# Antibody variants against a bacterial DUF2442 domain-containing protein

Target, a bacterial DUF2442 domain-containing protein: MILHVKEAKYLHDYVIWLCFNDGAEGEVNLSNELEGEIFSPLKDIQKFRSFKVDPILGTIVWENGADLAPEFLYENMKILA

Starting antibody Fv, with heavy chain (HC) and light chain (LC) each numbered sequentially: VH: QVQLVQSGAEVKKPGASVKVSCKAFGYTFTKDSIHWVRQAPGQGLEWVGWIFPKYGLTRYAQKFQGRVTMTRDTSISTAYMELSRLRSDDTAVYYCARRITQNRREFPSWGQGTMVTVSS VL: DIQMTQSPSSVSASVGDRVTIACQASQYIRHRLNWYQQRPGKAPQLLIYAADFLESGVPSRFSGSGSGTDFTLTINSLQPEDFATYYCQQNYGPDYTFGGGTKLEIK

Computed backbone of the complex, before any changes:
Amino acid sequence: MILHVKEAKYLHDYVIWLCFNDGAEGEVNLSNELEGEIFSPLKDIQKFRSFKVDPILGTIVWENGADLAPEFLYENMKILA
Amino acid sequence: QVQLVQSGAEVKKPGASVKVSCKAFGYTFTKDSIHWVRQAPGQGLEWVGWIFPKYGLTRYAQKFQGRVTMTRDTSISTAYMELSRLRSDDTAVYYCARRITQNRREFPSWGQGTMVTVSS
Amino acid sequence: DIQMTQSPSSVSASVGDRVTIACQASQYIRHRLNWYQQRPGKAPQLLIYAADFLESGVPSRFSGSGSGTDFTLTINSLQPEDFATYYCQQNYGPDYTFGGGTKLEIK
């Protein structure tokens, strides 16, 4: 089964709630993941909060073209249910 | 230093199968997808599919569905691509390539390529 | 599948020239466009990812631009080692596709 993000919501700081196509949901803290040329601009919280779920990519994406793999998000989220 | 080392050249007859290996060094094999890309002589690049080694998840390009199988052995950090019912137009160099899964950066690391020749 | 159309298919140029290679997607792909260089007998090498981000170790004379459907690779002040074939590649759709390639030859 190919993992993809079904839904995502900003919570606080650099924490995002995620729901996957397998029904798993949890919270991911991305504060330590915003390094490098494409991600460092997202340390600006207004830019960080602008993410969207792209149903073709199957993950969260920012306007500058940054995205994170569903597998990475799944591995690193704290499971809520 | 990341390195992908592929198995040696193969010569096959039409209708046979071939299995190419790709051994990974210098990173945690289970964390990053391995993609396969082929190139027929004098031609461009063609994506075949990927495997995510931790879970064995795969995706194949539609033209290869039913003929390609991608597997891995995590104990030896090795990915495999098997192509069955070979035809002469499957003659190509087959590359494995690493995706950095965190940010989906594709493809900073490539194997050296494996020539597969299909001839009667 | 998303079709990637590269132009020109080949170009002859001299050391020191500025070269521009175009790539057009058959549909909107955001910034999910990579550029590769391939020297004869070698595996491809990533030059540009996400349309305009330079891969580590790639000389600054290479640059990428564009978004949506129309993308370009530019090589300023062409060097002898730049004579190779260049491919664009989209990683937006579920099946990845490459452009047909642009062979850059010494004049």

All structures and outcomes here are computed predictions, not measurements, and real binding may differ.

## 1. LC R30H

LC Arg30 in CDR-L1 forms a salt bridge with target Asp54 and rests against Val61. What does histidine do in its place?

Prediction: Predicted affinity falls, and the starting antibody remains the working design. No reliable bound structure emerges. Histidine is shorter and mostly uncharged, so it probably cannot replace the salt bridge.

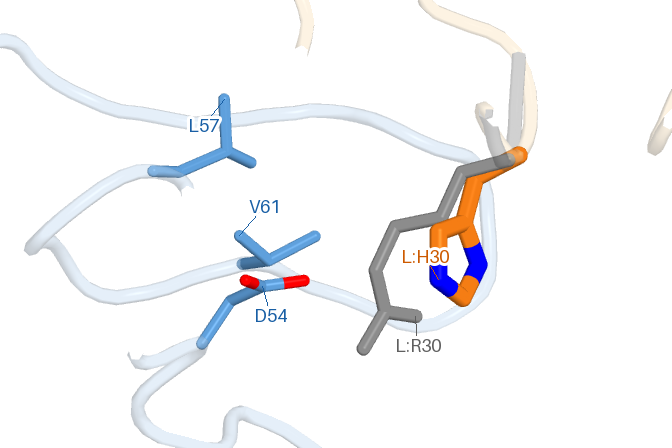
LC R30H near target Asp54, Leu57 and Val61, with the old side chain gray, the new one orange and target residues blue. These views use one predicted model apiece and draw its polar contacts as dashes; the description keeps to bonds found in a majority of the models.

## 2. HC Q102K and LC L54H

HC Gln102 in CDR-H3 hydrogen-bonds to target Glu33, touches Phe72 and pairs backbone to backbone with Ala69. LC Leu54 in CDR-L2 grazes target Glu37. How do lysine and histidine compare?

Prediction: The pair is predicted to improve binding, and both swaps enter the working design. HC Lys102 keeps the Ala69 bond, forms a salt bridge with target Glu33, hydrogen-bonds to its backbone, and lies against Glu33, Phe39, Leu68 and Phe72. LC His54 still only grazes Glu37. Elsewhere, HC Arg104 gains contact with target Leu57, while HC Lys54 and HC Arg59 lose packing against target Glu75 and Ile2, respectively.

Lysine's hydrocarbon stem and charged tip seem suited to a hydrophobic patch beside an acid, though neither swap is tested alone.

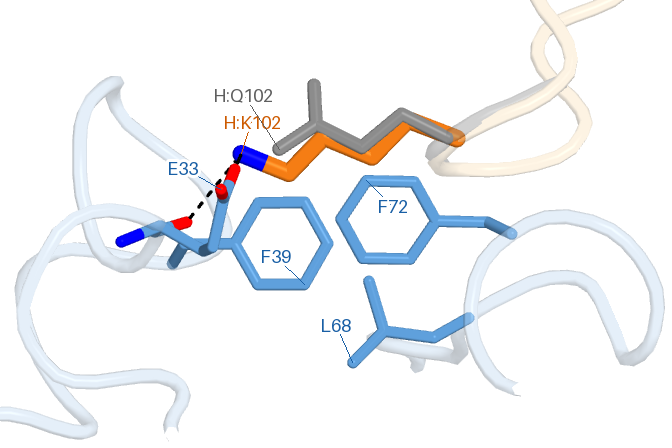
HC Q102K with target Glu33, Phe39, Leu68 and Phe72.

## 3. HC R104I and LC Y92M

HC Arg104 in CDR-H3 forms a salt bridge with target Asp67 and touches Leu57 and Ala69. LC Tyr92 in CDR-L3 hydrogen-bonds to target Asp54 and lies against Asp54, Ile56 and Leu57. What if both become nonpolar?

Prediction: Predicted affinity falls sharply, and neither swap is kept. The complex cannot be modelled with confidence. Neither new side chain suits an aspartate partner, which may explain the drop, but their effects cannot be separated.

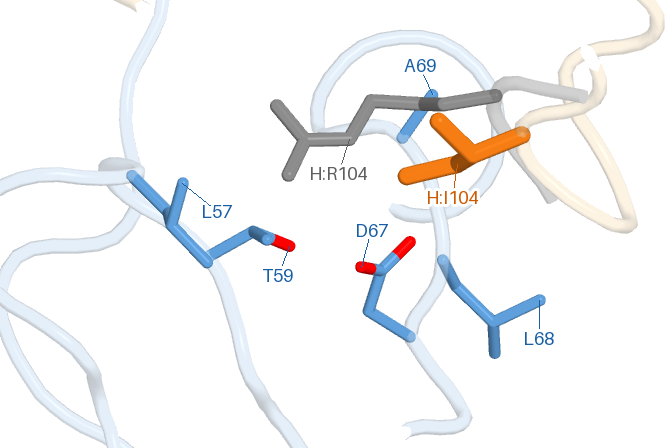
HC R104I with target Leu57, Asp67 and Ala69.

## 4. LC Y92F

Phenylalanine retains the ring that LC Tyr92 sets against target Ile56 and Leu57 and omits the hydroxyl. How does this variant fare?

Prediction: This swap alone is predicted to impair binding severely, so tyrosine stays. There is no dependable pose to inspect, but the result suggests that the hydrogen bond to target Asp54 matters greatly.

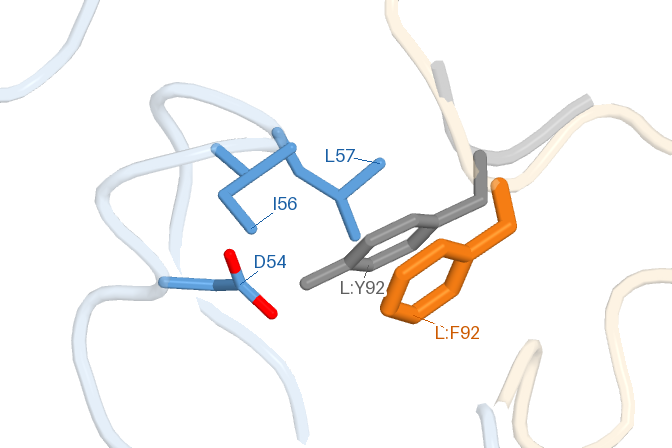
LC Y92F with target Asp54, Ile56 and Leu57.

## 5. HC L57I and LC R32H

HC Leu57 in CDR-H2 touches target Met1. LC Arg32 in CDR-L1 rests on target Leu57 and forms a salt bridge with Asp67. What follows from isoleucine and histidine?

Prediction: Predicted affinity rises, and the working design takes both swaps. HC Ile57 reaches target Ile2 as well as Met1. LC His32 still touches target Leu57 and now hydrogen-bonds to Asp67. LC His31 gains contact with target Asn64, while HC Arg104 leaves target Leu57.

Added hydrophobic contact may help, or a compact hydrogen-bond donor may suit an aspartate already paired with HC Arg104. Either swap could be responsible.

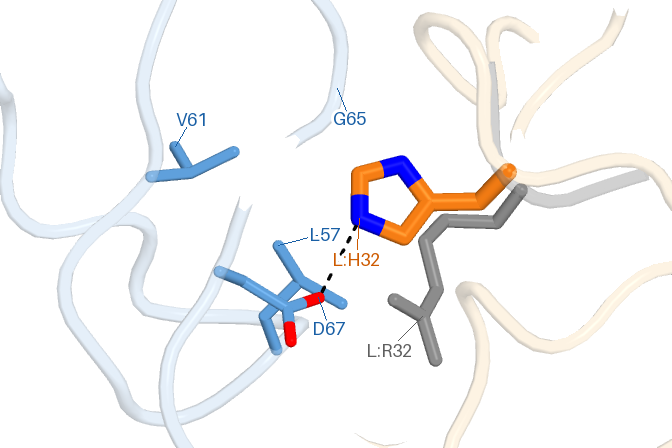
LC R32H with target Leu57, Val61, Gly65 and Asp67.

## 6. HC T101R and LC Y92M

HC Thr101 in CDR-H3 now only brushes target Ala69, Glu71 and Phe72, while LC Tyr92 holds target Asp54, Ile56 and Leu57. What do arginine and methionine bring?

Prediction: A steep fall in predicted affinity leaves the working design unchanged. The antibody's placement is uncertain. Losing the tyrosine could be enough, so the arginine's own effect is unknown.

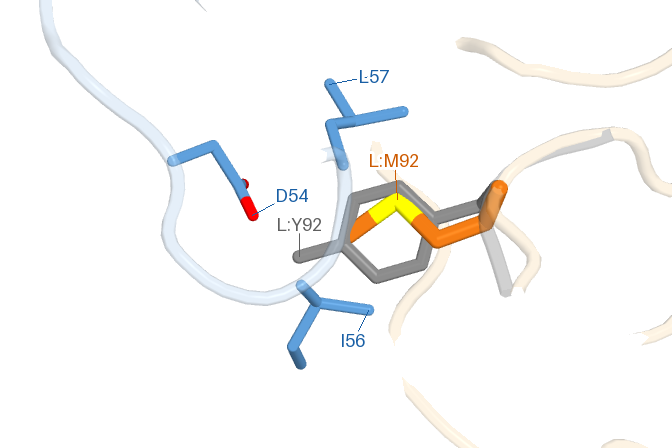
LC Y92M, laid onto the earlier design's pose, with target Asp54, Ile56 and Leu57.

## 7. LC H31K

LC His31 in CDR-L1 hydrogen-bonds to the backbone of target Glu63 and touches Asn64 and Gly65. What happens with lysine?

Prediction: Lysine is predicted to improve binding and joins the working design. It rests against target Asn64 and hydrogen-bonds to that residue's backbone instead. The contacts alone do not explain the gain, though a flexible, positive side chain may suit this acidic loop.

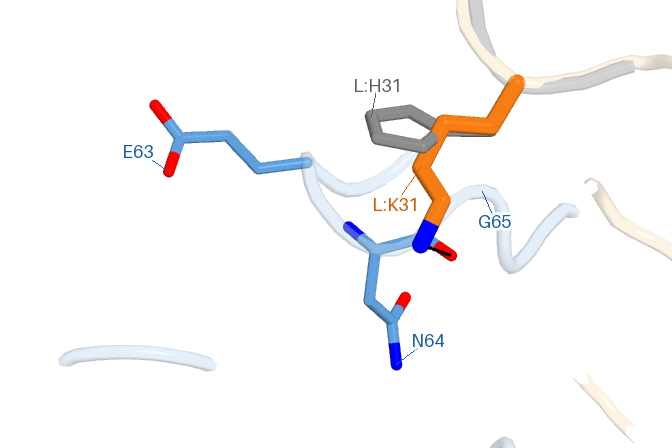
LC H31K with target Glu63, Asn64 and Gly65.

## 8. HC R99Y and LC K31R

HC Arg99 in CDR-H3 forms a salt bridge with target Glu71, and LC Lys31 bonds to the backbone of target Asn64. How do tyrosine and arginine perform?

Prediction: Predicted affinity falls, and both swaps are dropped. HC Tyr99 makes no lasting target contact, although HC Thr101 now packs against Glu71. LC Arg31 preserves the Asn64 interactions and adds target Gly65. The lost salt bridge is therefore the likelier cause, though it is not isolated.

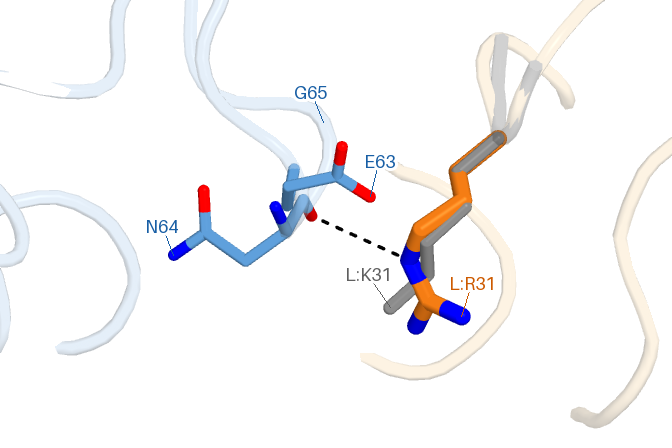
LC K31R with target Glu63, Asn64 and Gly65.

## 9. LC F53I and LC Y92S

LC Phe53 in CDR-L2 covers target Glu37 and Ile38, and LC Tyr92 engages target Asp54, Ile56 and Leu57. What if smaller side chains replace both rings?

Prediction: The swaps are predicted to impair binding heavily and are set aside. No trustworthy complex results. Serine has a hydroxyl, but is probably too short to place it where tyrosine does.

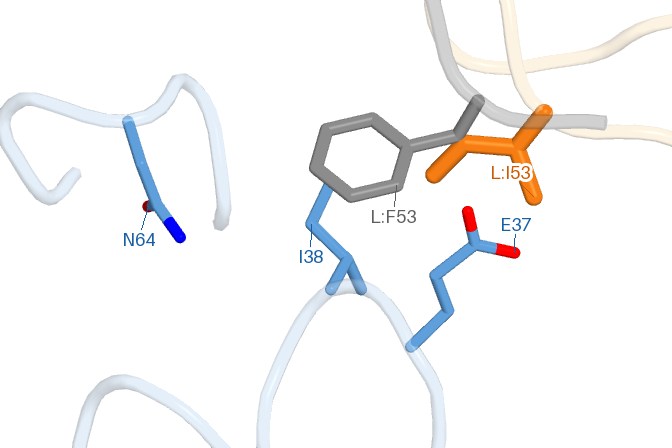
LC F53I with target Glu37, Ile38 and Asn64.

## 10. LC F53I and LC H54L

LC Phe53 lies against target Glu37 and Ile38, while neighboring LC His54 skims Glu37. What comes of pairing isoleucine with a return to the original leucine?

Prediction: Predicted affinity falls, so the working design stands. LC Ile53 touches the same target residues, and LC Leu54 has no stable contact. LC Tyr49 loses target Ile38, and LC Lys31 loses its hydrogen bond to target Asn64. The phenyl ring may support these nearby contacts, but either swap could contribute.

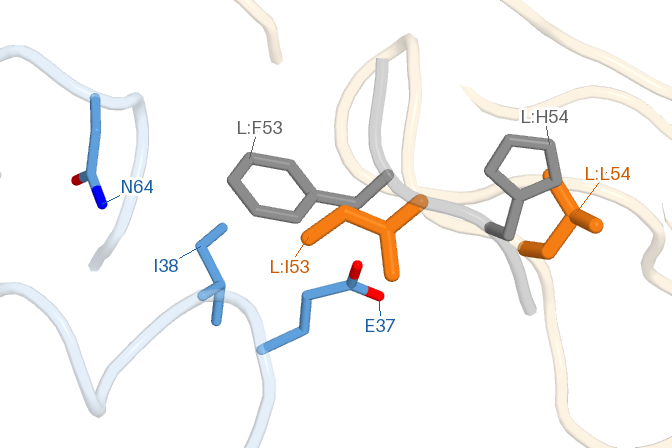
LC F53I and LC H54L with target Glu37, Ile38 and Asn64.

## 11. LC Y49S

LC Tyr49, a framework residue, sits against target Ile38. What is the effect of serine here?

Prediction: There is a large fall in predicted affinity, and tyrosine is retained. LC Ser49 makes no consistent target contact, and LC Lys31 loses both its bond and its packing with target Asn64. The ring probably covers the hydrophobic Ile38 and helps seat the light chain.

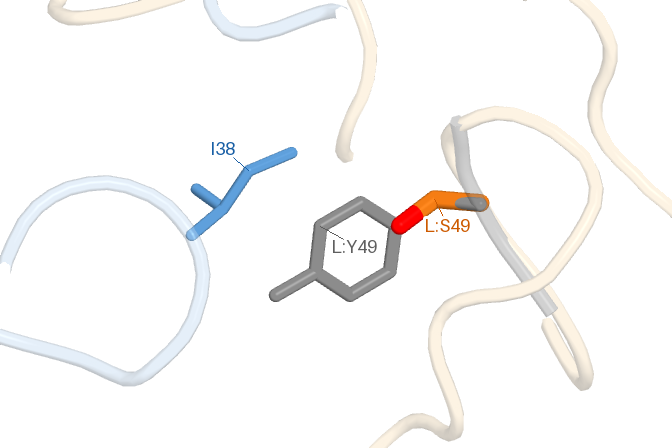
LC Y49S with target Ile38.

## 12. LC F53I and LC Y92W

LC Phe53 touches target Glu37 and Ile38, and LC Tyr92 bonds to target Asp54 beside Ile56 and Leu57. How does isoleucine fare alongside tryptophan?

Prediction: Predicted affinity falls far below that of the working design, which stays. The binding arrangement is unresolved. Tryptophan is aromatic and can donate a hydrogen bond, but its bulk and geometry may not fit. LC F53I may add to the loss.

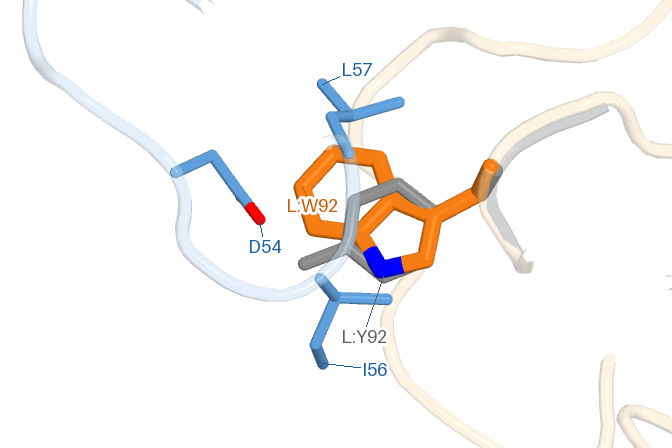
LC Y92W, laid onto the earlier design's pose, with target Asp54, Ile56 and Leu57.

## 13. HC I57V and LC Y92Q

HC Ile57 contacts target Met1 and Ile2, and LC Tyr92 contacts target Asp54, Ile56 and Leu57. What do valine and glutamine do?

Prediction: Together they are predicted to impair binding greatly, and neither is carried forward. Without a convincing pose, valine's role is unclear. Glutamine can hydrogen-bond, but lacks the rigid ring that probably positions tyrosine's hydroxyl.

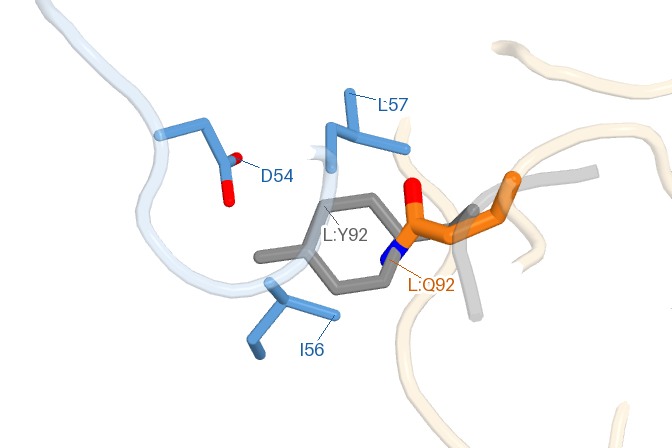
LC Y92Q with target Asp54, Ile56 and Leu57.

## 14. HC W50S and HC R104Y

HC Trp50 in CDR-H2 leans on target Ile2. HC Arg104 touches target Asp67 and Ala69, forming a salt bridge with the former. What happens with serine and tyrosine?

Prediction: Predicted affinity falls, and the variant is left behind. HC Ser50 has no persistent contact, while HC Tyr104 keeps the packing without the salt bridge. HC Ile57 also loses target Met1 and Ile2, and HC Arg99 loses its bridge to target Glu71. The heavy chain appears to loosen, through either swap or both.

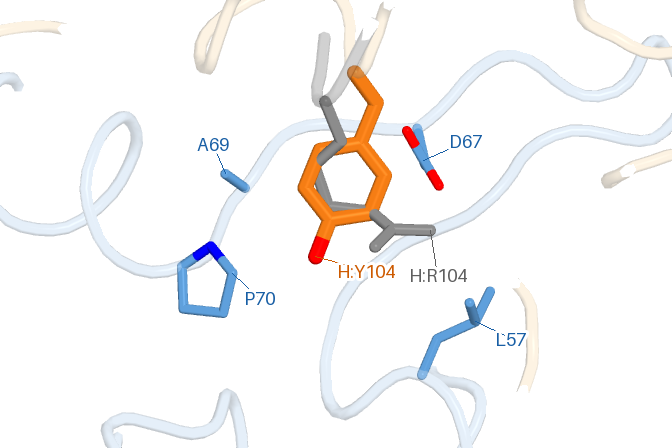
HC R104Y with target Leu57, Asp67, Ala69 and Pro70.

## 15. LC H32Y and LC Y92G

LC His32 hydrogen-bonds to target Asp67 and touches Leu57 and Gly65. LC Tyr92 also meets target Leu57, along with Asp54 and Ile56. What if they become tyrosine and glycine?

Prediction: The combination is predicted to impair binding severely and is discarded. Its contacts cannot be assigned reliably. Glycine removes the whole side chain facing Asp54, and a tyrosine at LC position 32 apparently does not compensate.

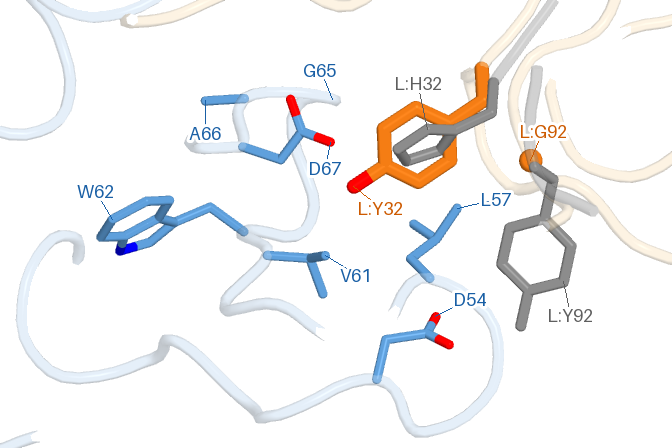
LC H32Y and LC Y92G with target Asp54, Leu57, Gly65 and Asp67.

## 16. LC F53L and LC Y92V

LC Phe53 rests on target Glu37 and Ile38, and LC Tyr92 on target Asp54, Ile56 and Leu57. How do aliphatic side chains compare?

Prediction: Predicted affinity falls steeply, so both rings stay. No well-defined complex is obtained. Valine's side chain cannot hydrogen-bond to Asp54, a plausible cause that leaves leucine's effect open.

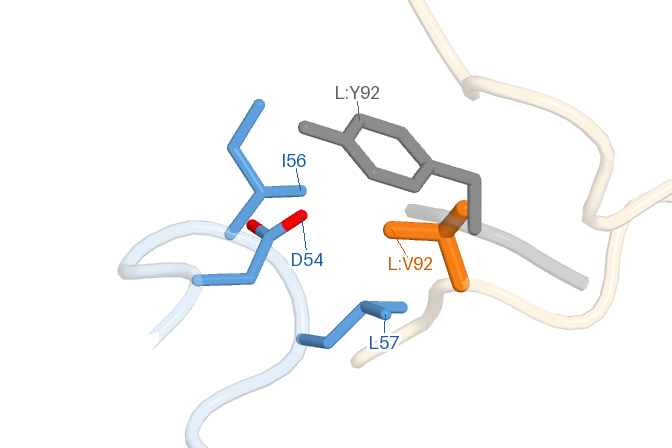
LC Y92V with target Asp54, Ile56 and Leu57.

## 17. HC R59K and LC H32L

HC Arg59 in CDR-H2 makes only glancing contact with target Ile2. LC His32 bonds to target Asp67 and lies against Leu57 and Gly65. What results from lysine and leucine?

Prediction: A large fall in predicted affinity keeps both out of the working design. HC Lys59 settles against Ile2, and LC Leu32 retains the packing but loses the hydrogen bond. HC Ile57 loses target Met1, and HC Arg99 its bridge to target Glu71. A nonpolar group beside Asp67 is the likelier problem, although the swaps are not tested separately.

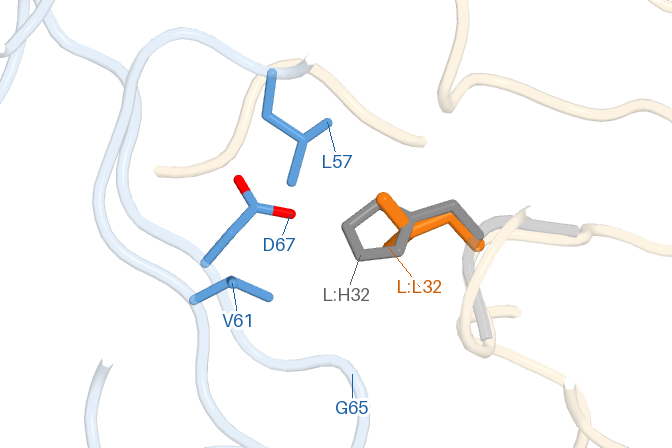
LC H32L with target Leu57, Val61, Gly65 and Asp67.

## 18. HC Y55M and LC Y92M

HC Tyr55 in CDR-H2 hydrogen-bonds to target Glu75, as LC Tyr92 does to target Asp54. What if both become methionine?

Prediction: The pair is predicted to impair binding greatly and is not adopted. HC Met55 merely brushes target Leu3. LC Met92 touches target Ile56 and Leu57 but no longer Asp54. Also lost are the packing of HC Trp50 on target Ile2, that of LC His32 on target Gly65, and the bond from LC Lys31 to target Asn64. Hydrophobic contact seems unable to replace the tyrosines' hydrogen bonds, though the share due to HC Y55M is unknown.

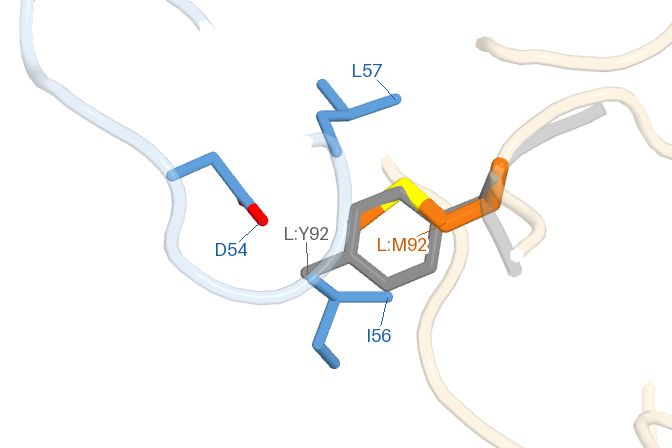
LC Y92M with target Asp54, Ile56 and Leu57.

## What this target wants from a binder

The best design is variant 7, which carries HC L57I, HC Q102K, LC H31K, LC R32H and LC L54H. Its interface is modelled with confidence, and its predicted affinity is far above that of the start.

Final sequence: VH: QVQLVQSGAEVKKPGASVKVSCKAFGYTFTKDSIHWVRQAPGQGLEWVGWIFPKYGITRYAQKFQGRVTMTRDTSISTAYMELSRLRSDDTAVYYCARRITKNRREFPSWGQGTMVTVSS VL: DIQMTQSPSSVSASVGDRVTIACQASQYIRKHLNWYQQRPGKAPQLLIYAADFHESGVPSRFSGSGSGTDFTLTINSLQPEDFATYYCQQNYGPDYTFGGGTKLEIK

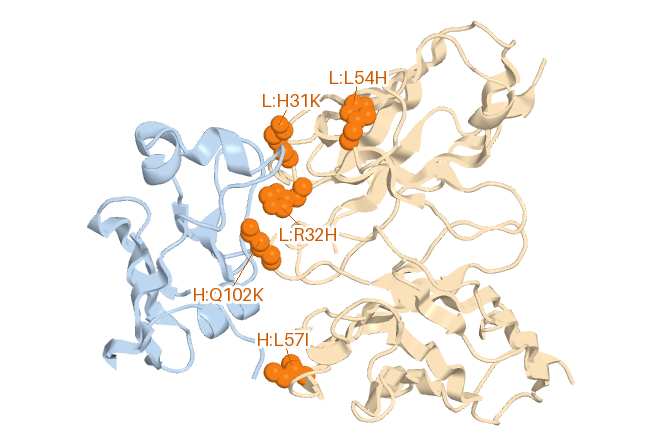
The whole final complex, with the target pale blue, the binder pale orange and side chains that differ from the start as orange spheres.

The predictions favor positive charges and hydrogen-bond donors facing the target's acids. On the light chain, the clearest preferences are LC Tyr92 and LC Arg30 at target Asp54, and LC Lys31 at the backbone of target Asn64. Paired swaps give less direct support to HC Lys102 at target Glu33, HC Arg99 at Glu71, and both HC Arg104 and LC His32 at Asp67. HC Lys54 and HC Tyr55 meet target Glu75 in the model.

Around these bonds, the predictions favor aromatic or branched side chains: LC Tyr49 and LC Phe53 over target Ile38, and HC Trp50 and HC Ile57 at the target's N-terminus. HC Phe52 and HC Asn103 contact target Glu71 and Phe39, respectively, but are untested.

Above all, the predictions argue against replacing LC Tyr92, even with phenylalanine, or shrinking LC Tyr49 to serine. They also disfavor keeping a side chain's packing while giving up its bond to a target acid.